# Nanobody mutations at a helical site on 7,8-dihydroneopterin aldolase

The site on this gammaproteobacterial 7,8-dihydroneopterin aldolase posed a problem of mixed chemistry. Its helices were rich in carboxylates, which are costly to bury without partners, yet also presented an arginine and nonpolar side chains.

Target: MDKVFIKSLEVETIIGIWESEKKTKQKIILDIEISVDAKSASLKDTIDATINYQKVAERIIDFTSNSSFQLVETLAEAICEIILDEFLSKWVKVTVTKIKAVKDVSFVGVTIERTQEK

Starting nanobody: QVQLVESGGGLVQVGGSLRLSCVVSGSDFSSFPVGWYRQAPGKRREMVADIGRKPHEYYAGSVKGRFTISRDNAKKTSYLQMNNVKPEDTGVYYCRLGAENQYWGQGTQVTVSS

A model of the two together, with the target as the first chain:
């Protein structure tokens, strides 16, 4: 499966179940993979023949930085739905990572994978 | 050609309510997501609410629980119901149609006074 990707997208957002987390933004890391037809895109060699990852990143930064979910799962689902709905992609995989959210653990998070369905 | 016209802005007292409308012409409205944005003086335009085709609604943290986005595809209209408004809600409110190809309205001013 051909994919474009955005790796290590850093965003500050309100996320978590604890009252301290609900008061201030914390930095999280997003990793996003989106299915494309790389061969067809290469034949046209134009941005409108593929997923515009700059527009995806801008949209997701804007959405995430304004969000206030409790669970990383909920944020990941919302990002998947936005990408599938707004960018008309067939498949997306999103990882949401919290930094040092658990004592002695550098990173914890969730990875979800979703497809456009009929 | 696609046109978006916001209306319903005006002066509202703190704690009050206001309903904004965005009427769209020249498009297949139901095929596109709709967003509401606002811009306060000296600040960036920020997302307030989003509604998709698979009617998932998302809200900025600053308005969650107070504002409600909706759409009426038959009338090609999106609504933003603003309840319990705060001084921070003052700004020009814009609607956006679409994602990659975006269409924007001219905006409607909302001013929250004490």
């Amino acid at each position: 499966m051909d994919k474009v990707f955005i790796k290590s997208l850093e965003v500050e957002t309100i996320i978590g179940i604890w009252e301290s987390e609900k008061k201030t933004k914390q930095k999280i890391i997003l990793d996003i993979e989106i299915s494309v037809d790389a061969k067809s895109a290469s034949l046209k060699d134009t941005i409108d023949a593929t997923i515009n990852y700059q527009k995806v990143a801008e949209r997701i930064i804007d959405f995430t930085s304004n969000s206030s979910f409790q669970l990383v799962e909920t944020l990941a689902e919302a990002i998947c739905e936005i990408i599938l709905d707004e960018f008309l992609s067939k498949w997306v995989k999103v990882t949401v990572t919290k930094i040092k959210a658990v004592k002695d653990v550098s990173f914890v998070g969730v990875t979800i994978e979703r497809t456009q369905e009929k | 050609q696609v046109q978006l016209v916001e209306s319903g802005g005006g002066l509202v007292q703190v704690g009050g309510s206001l309903r904004l409308s965005c009427v769209v012409s020249g498009s297949d409205f139901s095929s596109f997501p709709v967003g509401w944005y606002r811009q306060a003086p000296g600040k960036r335009r920020e997302m307030v609410a989003d509604i998709g085709r698979k009617p998932h609604e998302y809200y900025a943290g600053s308005v969650k629980g107070r504002f409600t986005i909706s759409r009426d595809n038959a009338k090609k209209t999106s609504y933003l119901q603003m309840n319990n408004v705060k001084p921070e809600d003052t700004g020009v409110y814009y609607c956006r149609l679409g994602a990659e190809n975006q269409y924007w309205g001219q905006g409607t001013q909302v001013t929250v006074s004490s």

All structures and effects on binding reported here came from computation, not experiment. Residues were numbered sequentially along each chain, rather than by an antibody scheme. Each variant was compared with its parent, the best design up to that point.

## R96Q

R96Q in CDR3 was predicted to weaken binding. The arginine had lain near the like-charged target R59, yet removing its charge left no reliable pose. A cation here may have been useful on this largely acidic surface.

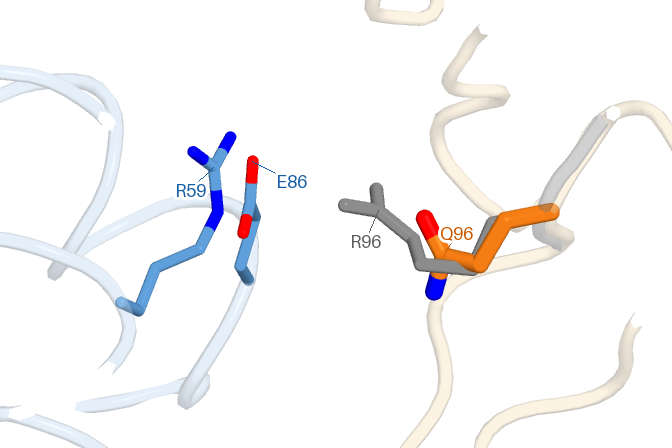
R96Q overlaid on the parent's pose near target R59 and E86, with the old side chain gray, the new one orange and target residues blue. Throughout, dashed lines are the polar contacts of just the one model drawn; some don't hold up in repeat predictions, and the text doesn't count them.

## Y58E

The CDR2 variant Y58E scored below the parent. Tyrosine had rested against target F63 and A78 and hydrogen-bonded to E81. Glutamate could not be placed with confidence, probably because it removed the ring and brought negative charge toward E81.

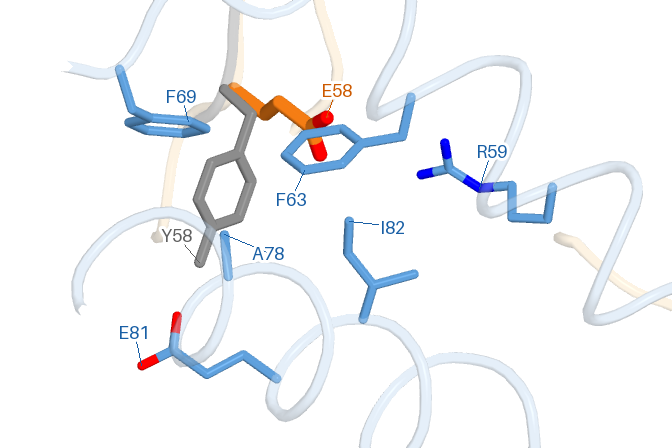
Y58E overlaid on the parent's pose, with target F63, A78 and E81.

## G52P

G52P, also in CDR2, gave a poorer predicted binder. Glycine had only grazed target D85, and the proline variant had no dependable pose. Proline's rigid backbone may have distorted the loop.

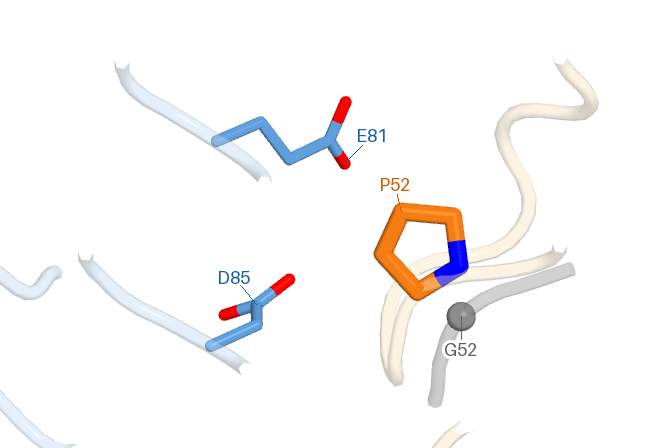
G52P near target E81 and D85.

## R96K

R96K was predicted to strengthen binding and became the parent. Lysine kept the charge and remained near target R59, while binder E100 gained a hydrogen bond to the backbone of target N52. The contacts at position 96 did not explain the gain.

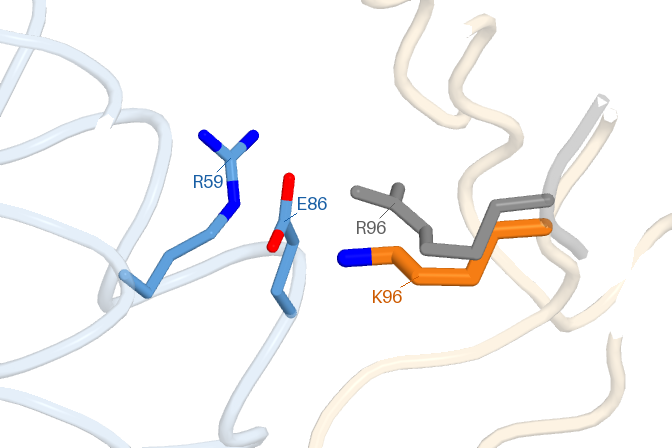
R96K near target R59 and E86.

## G52T

G52T scored above the parent and was retained. Where glycine had offered almost nothing, threonine hydrogen-bonded to target E81 and lay against E81 and D85, suggesting that a small hydroxyl side chain suited this acidic gap. Binder H56 also gained a hydrogen bond to E81, and binder K64 to the target S68 backbone, while binder K54 lost its bond to target Q116.

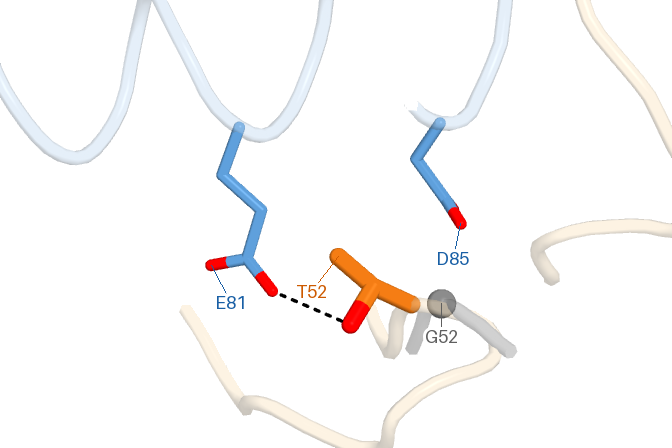
G52T beside target E81 and D85.

## R53Y and K54Y

Together, R53Y and K54Y in CDR2 were predicted to destabilize the complex greatly. R53 had engaged target D85 through a salt bridge, packing and a hydrogen bond to its backbone, whereas K54 had just brushed target E81. No trustworthy pose remained. Losing cations beside these acids was a plausible cause, but the mutations' effects could not be separated.

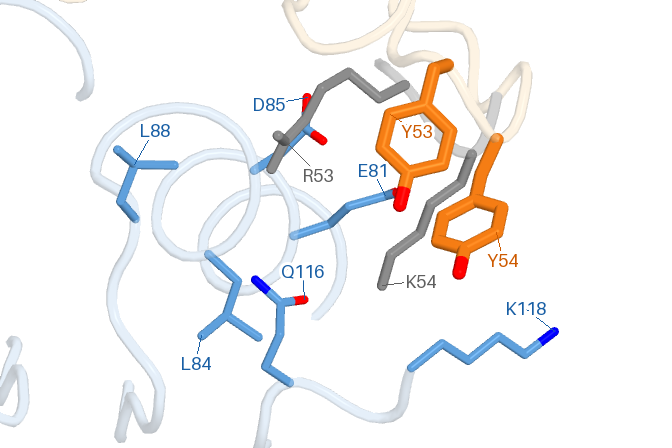
R53Y and K54Y overlaid on the parent's pose near target E81 and D85.

## R53M

R53M alone was a poorer predicted binder. Methionine made no persistent target contact in place of arginine's hold on D85, suggesting that a long side chain without the charged tip was insufficient.

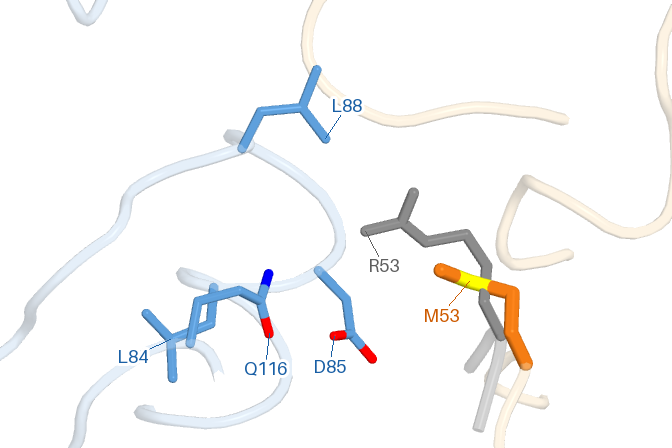
R53M near target L84, D85, L88 and Q116.

## E100G

E100G in CDR3 was predicted to stabilize the complex and was carried forward. Glutamate had contacted target F87; glycine instead formed a main-chain hydrogen bond with the backbone of target E86. Shedding an acid and gaining flexibility probably let the loop settle there. Binder K54 gained a salt bridge to target E117, and binder R53 lost its bond to the D85 backbone.

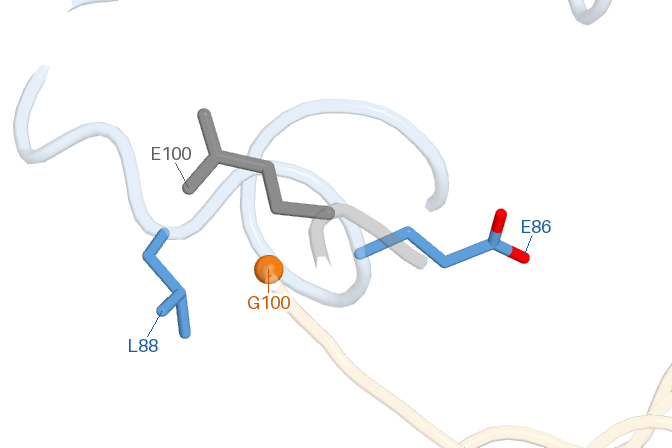
E100G near target E86 and L88, with the old binder overlaid on the new pose.

## A99R

The neighboring mutation A99R scored above the parent and was kept. Alanine had touched target E86 and L88. Arginine preserved the L88 contact and hydrogen-bonded to the backbone of target D85. Its long, cationic side chain probably suited the carbonyls exposed at this helix end.

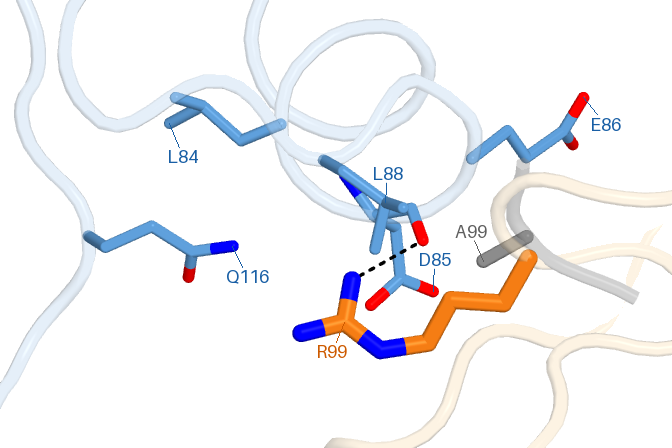
A99R near target L84, D85, E86 and L88.

## H56S and G98A

Combining H56S in CDR2 with G98A in CDR3 gave a better predicted binder, which became the parent. Serine kept histidine's hydrogen bond to target E81 but not its packing. Alanine's methyl group met target E86, which glycine had scarcely reached, and binder R99 gained a hydrogen bond to the target L84 backbone. Neither mutation could be credited alone.

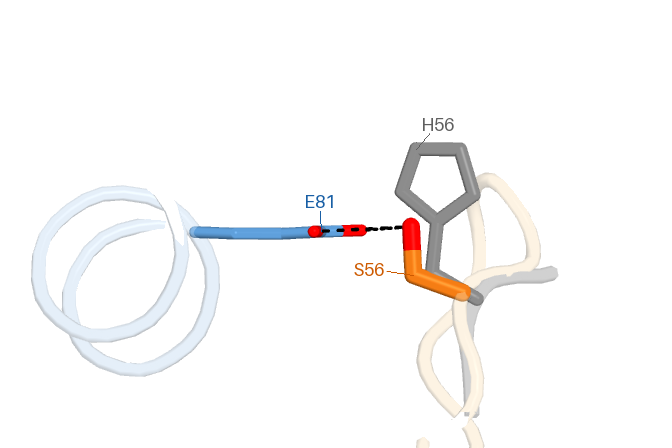
H56S beside target E81.

## R53N

R53N was predicted to weaken binding. The short, neutral asparagine hardly reached target D85, giving up arginine's salt bridge, packing and main-chain hydrogen bond. Binder P33 gained contact with target E86, but binder R99 lost its bond to L84. As with methionine, the missing charge was a likely cause.

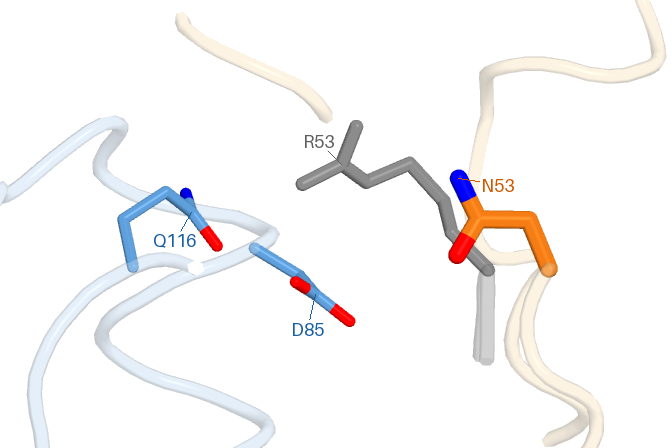
R53N near target D85 and Q116.

## G100S

G100S scored below the parent. Glycine's backbone bond to target E86 gave way to marginal contact with E86 and L88. Although binder P33 gained contact with E86, binder A98 lost its own, and binder K96 lost a salt bridge to it. The hydrogen bond from binder Y37 to target R59 also disappeared. Even a small side chain apparently disturbed the loop's fit.

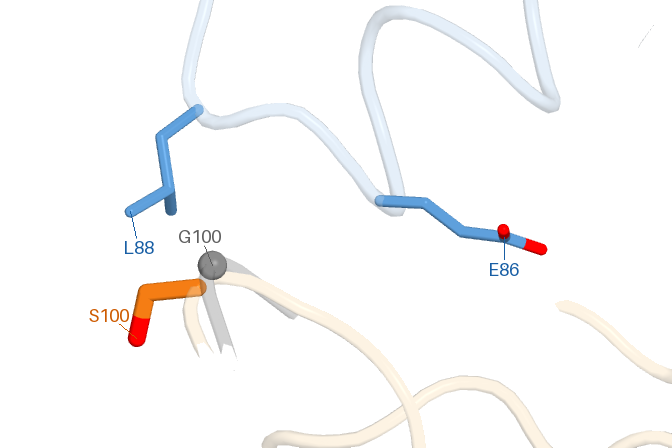
G100S near target E86 and L88.

## K96R

The reversion K96R left predicted binding essentially unchanged, and lysine was kept. Both residues formed a salt bridge with target E86 while lying near target R59. Lysine's earlier advantage thus seemed to depend on context, with the positive charge mattering more.

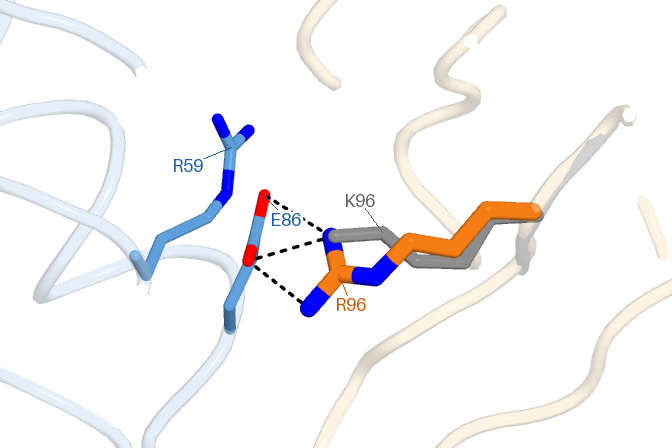
K96R near target R59 and E86.

## Y58I

Y58I was a far poorer predicted binder, with no well-defined pose. Tyrosine had covered target F63, F69 and A78 while hydrogen-bonding to E81. Isoleucine was nonpolar but lacked both ring and hydroxyl, so hydrophobicity alone appeared inadequate.

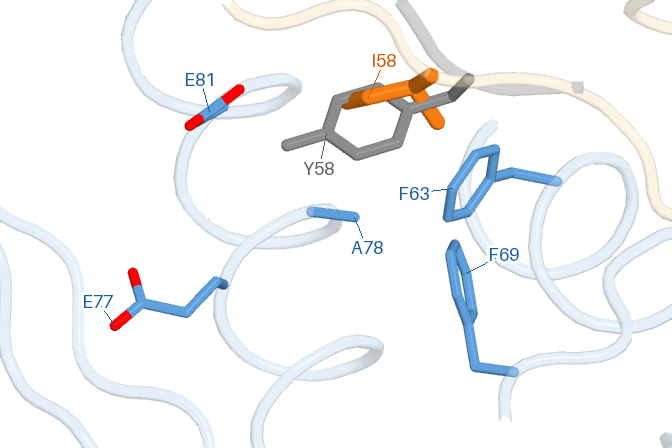
Y58I near target F63, F69, A78 and E81.

## D50M

D50M in CDR2 was predicted to weaken binding sharply. Aspartate had formed a salt bridge with target R59, despite the nearby acid E86. Methionine contacted target I82 instead, and the pose shifted. Binder Y37 and M47 lost hydrogen bonds to target R59 and D62, respectively, and binder R53 lost its packing against D85. The salt bridge had probably helped position the nanobody.

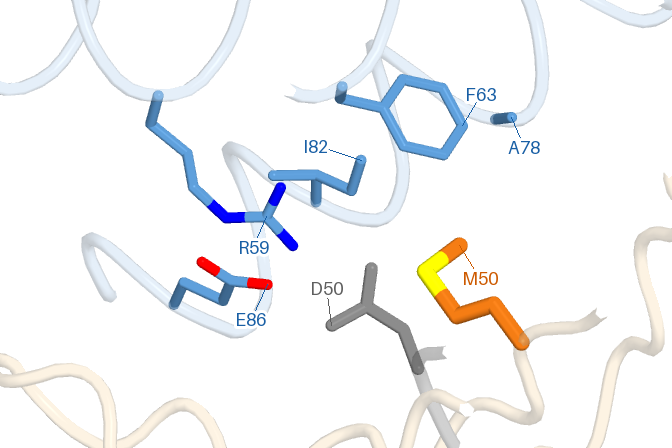
D50M near target R59, I82 and E86.

## P33N

The CDR1 variant P33N scored about level with the parent and was not adopted. Asparagine kept proline's contact with target D85 and added packing and a hydrogen bond with E86, while binder R53 gained a bond to target Q116. Losses may have offset these gains: R53's main-chain bond to D85, binder K96's salt bridge to E86 and binder R99's bond to L84.

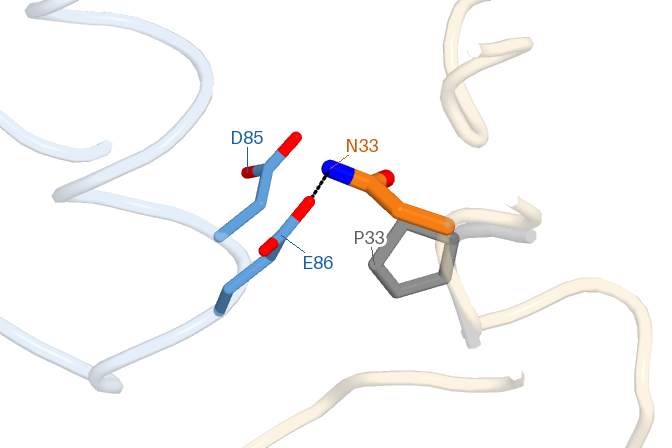
P33N beside target D85 and E86.

## The final design and the target's preferences

The best design carried G52T, H56S, R96K, G98A, A99R and E100G. It scored far above the starting nanobody, and its interface was predicted with confidence.

Final nanobody: QVQLVESGGGLVQVGGSLRLSCVVSGSDFSSFPVGWYRQAPGKRREMVADITRKPSEYYAGSVKGRFTISRDNAKKTSYLQMNNVKPEDTGVYYCKLARGNQYWGQGTQVTVSS

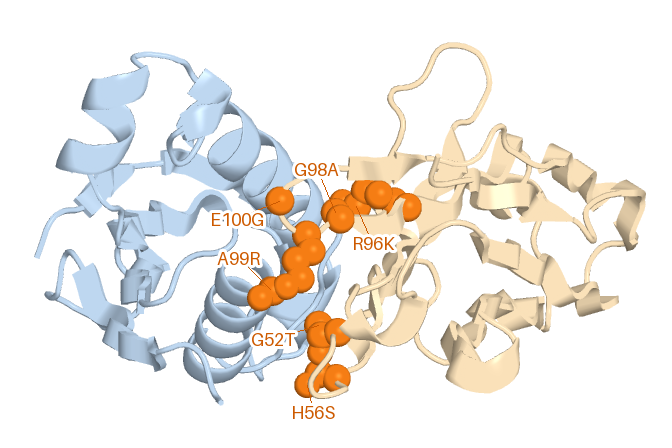
The final complex, with the target pale blue, the binder pale orange and mutated side chains as orange spheres.

The predictions favored a binder that paired the target's charges individually: an acid at binder position 50 for R59, arginine at 53 for D85, and lysine or arginine at 96 for E86. Tyrosine at 58 covered the target's F63, F69 and A78 patch and joined the small hydroxyl residues T52 and S56 around target E81.

In CDR3, they favored arginine at 99 against the target's L84 and D85 backbone and glycine at 100 against the E86 backbone. A98, like S56, was supported only as part of a pair. Framework residues Y37, M47, A60, G61 and K64, none of them varied, extended the modelled interface from target R59 to S68.

The predictions disfavored neutral replacements at binder positions 50, 53 and 96, glutamate or isoleucine at 58, proline at 52, and glutamate or serine at 100.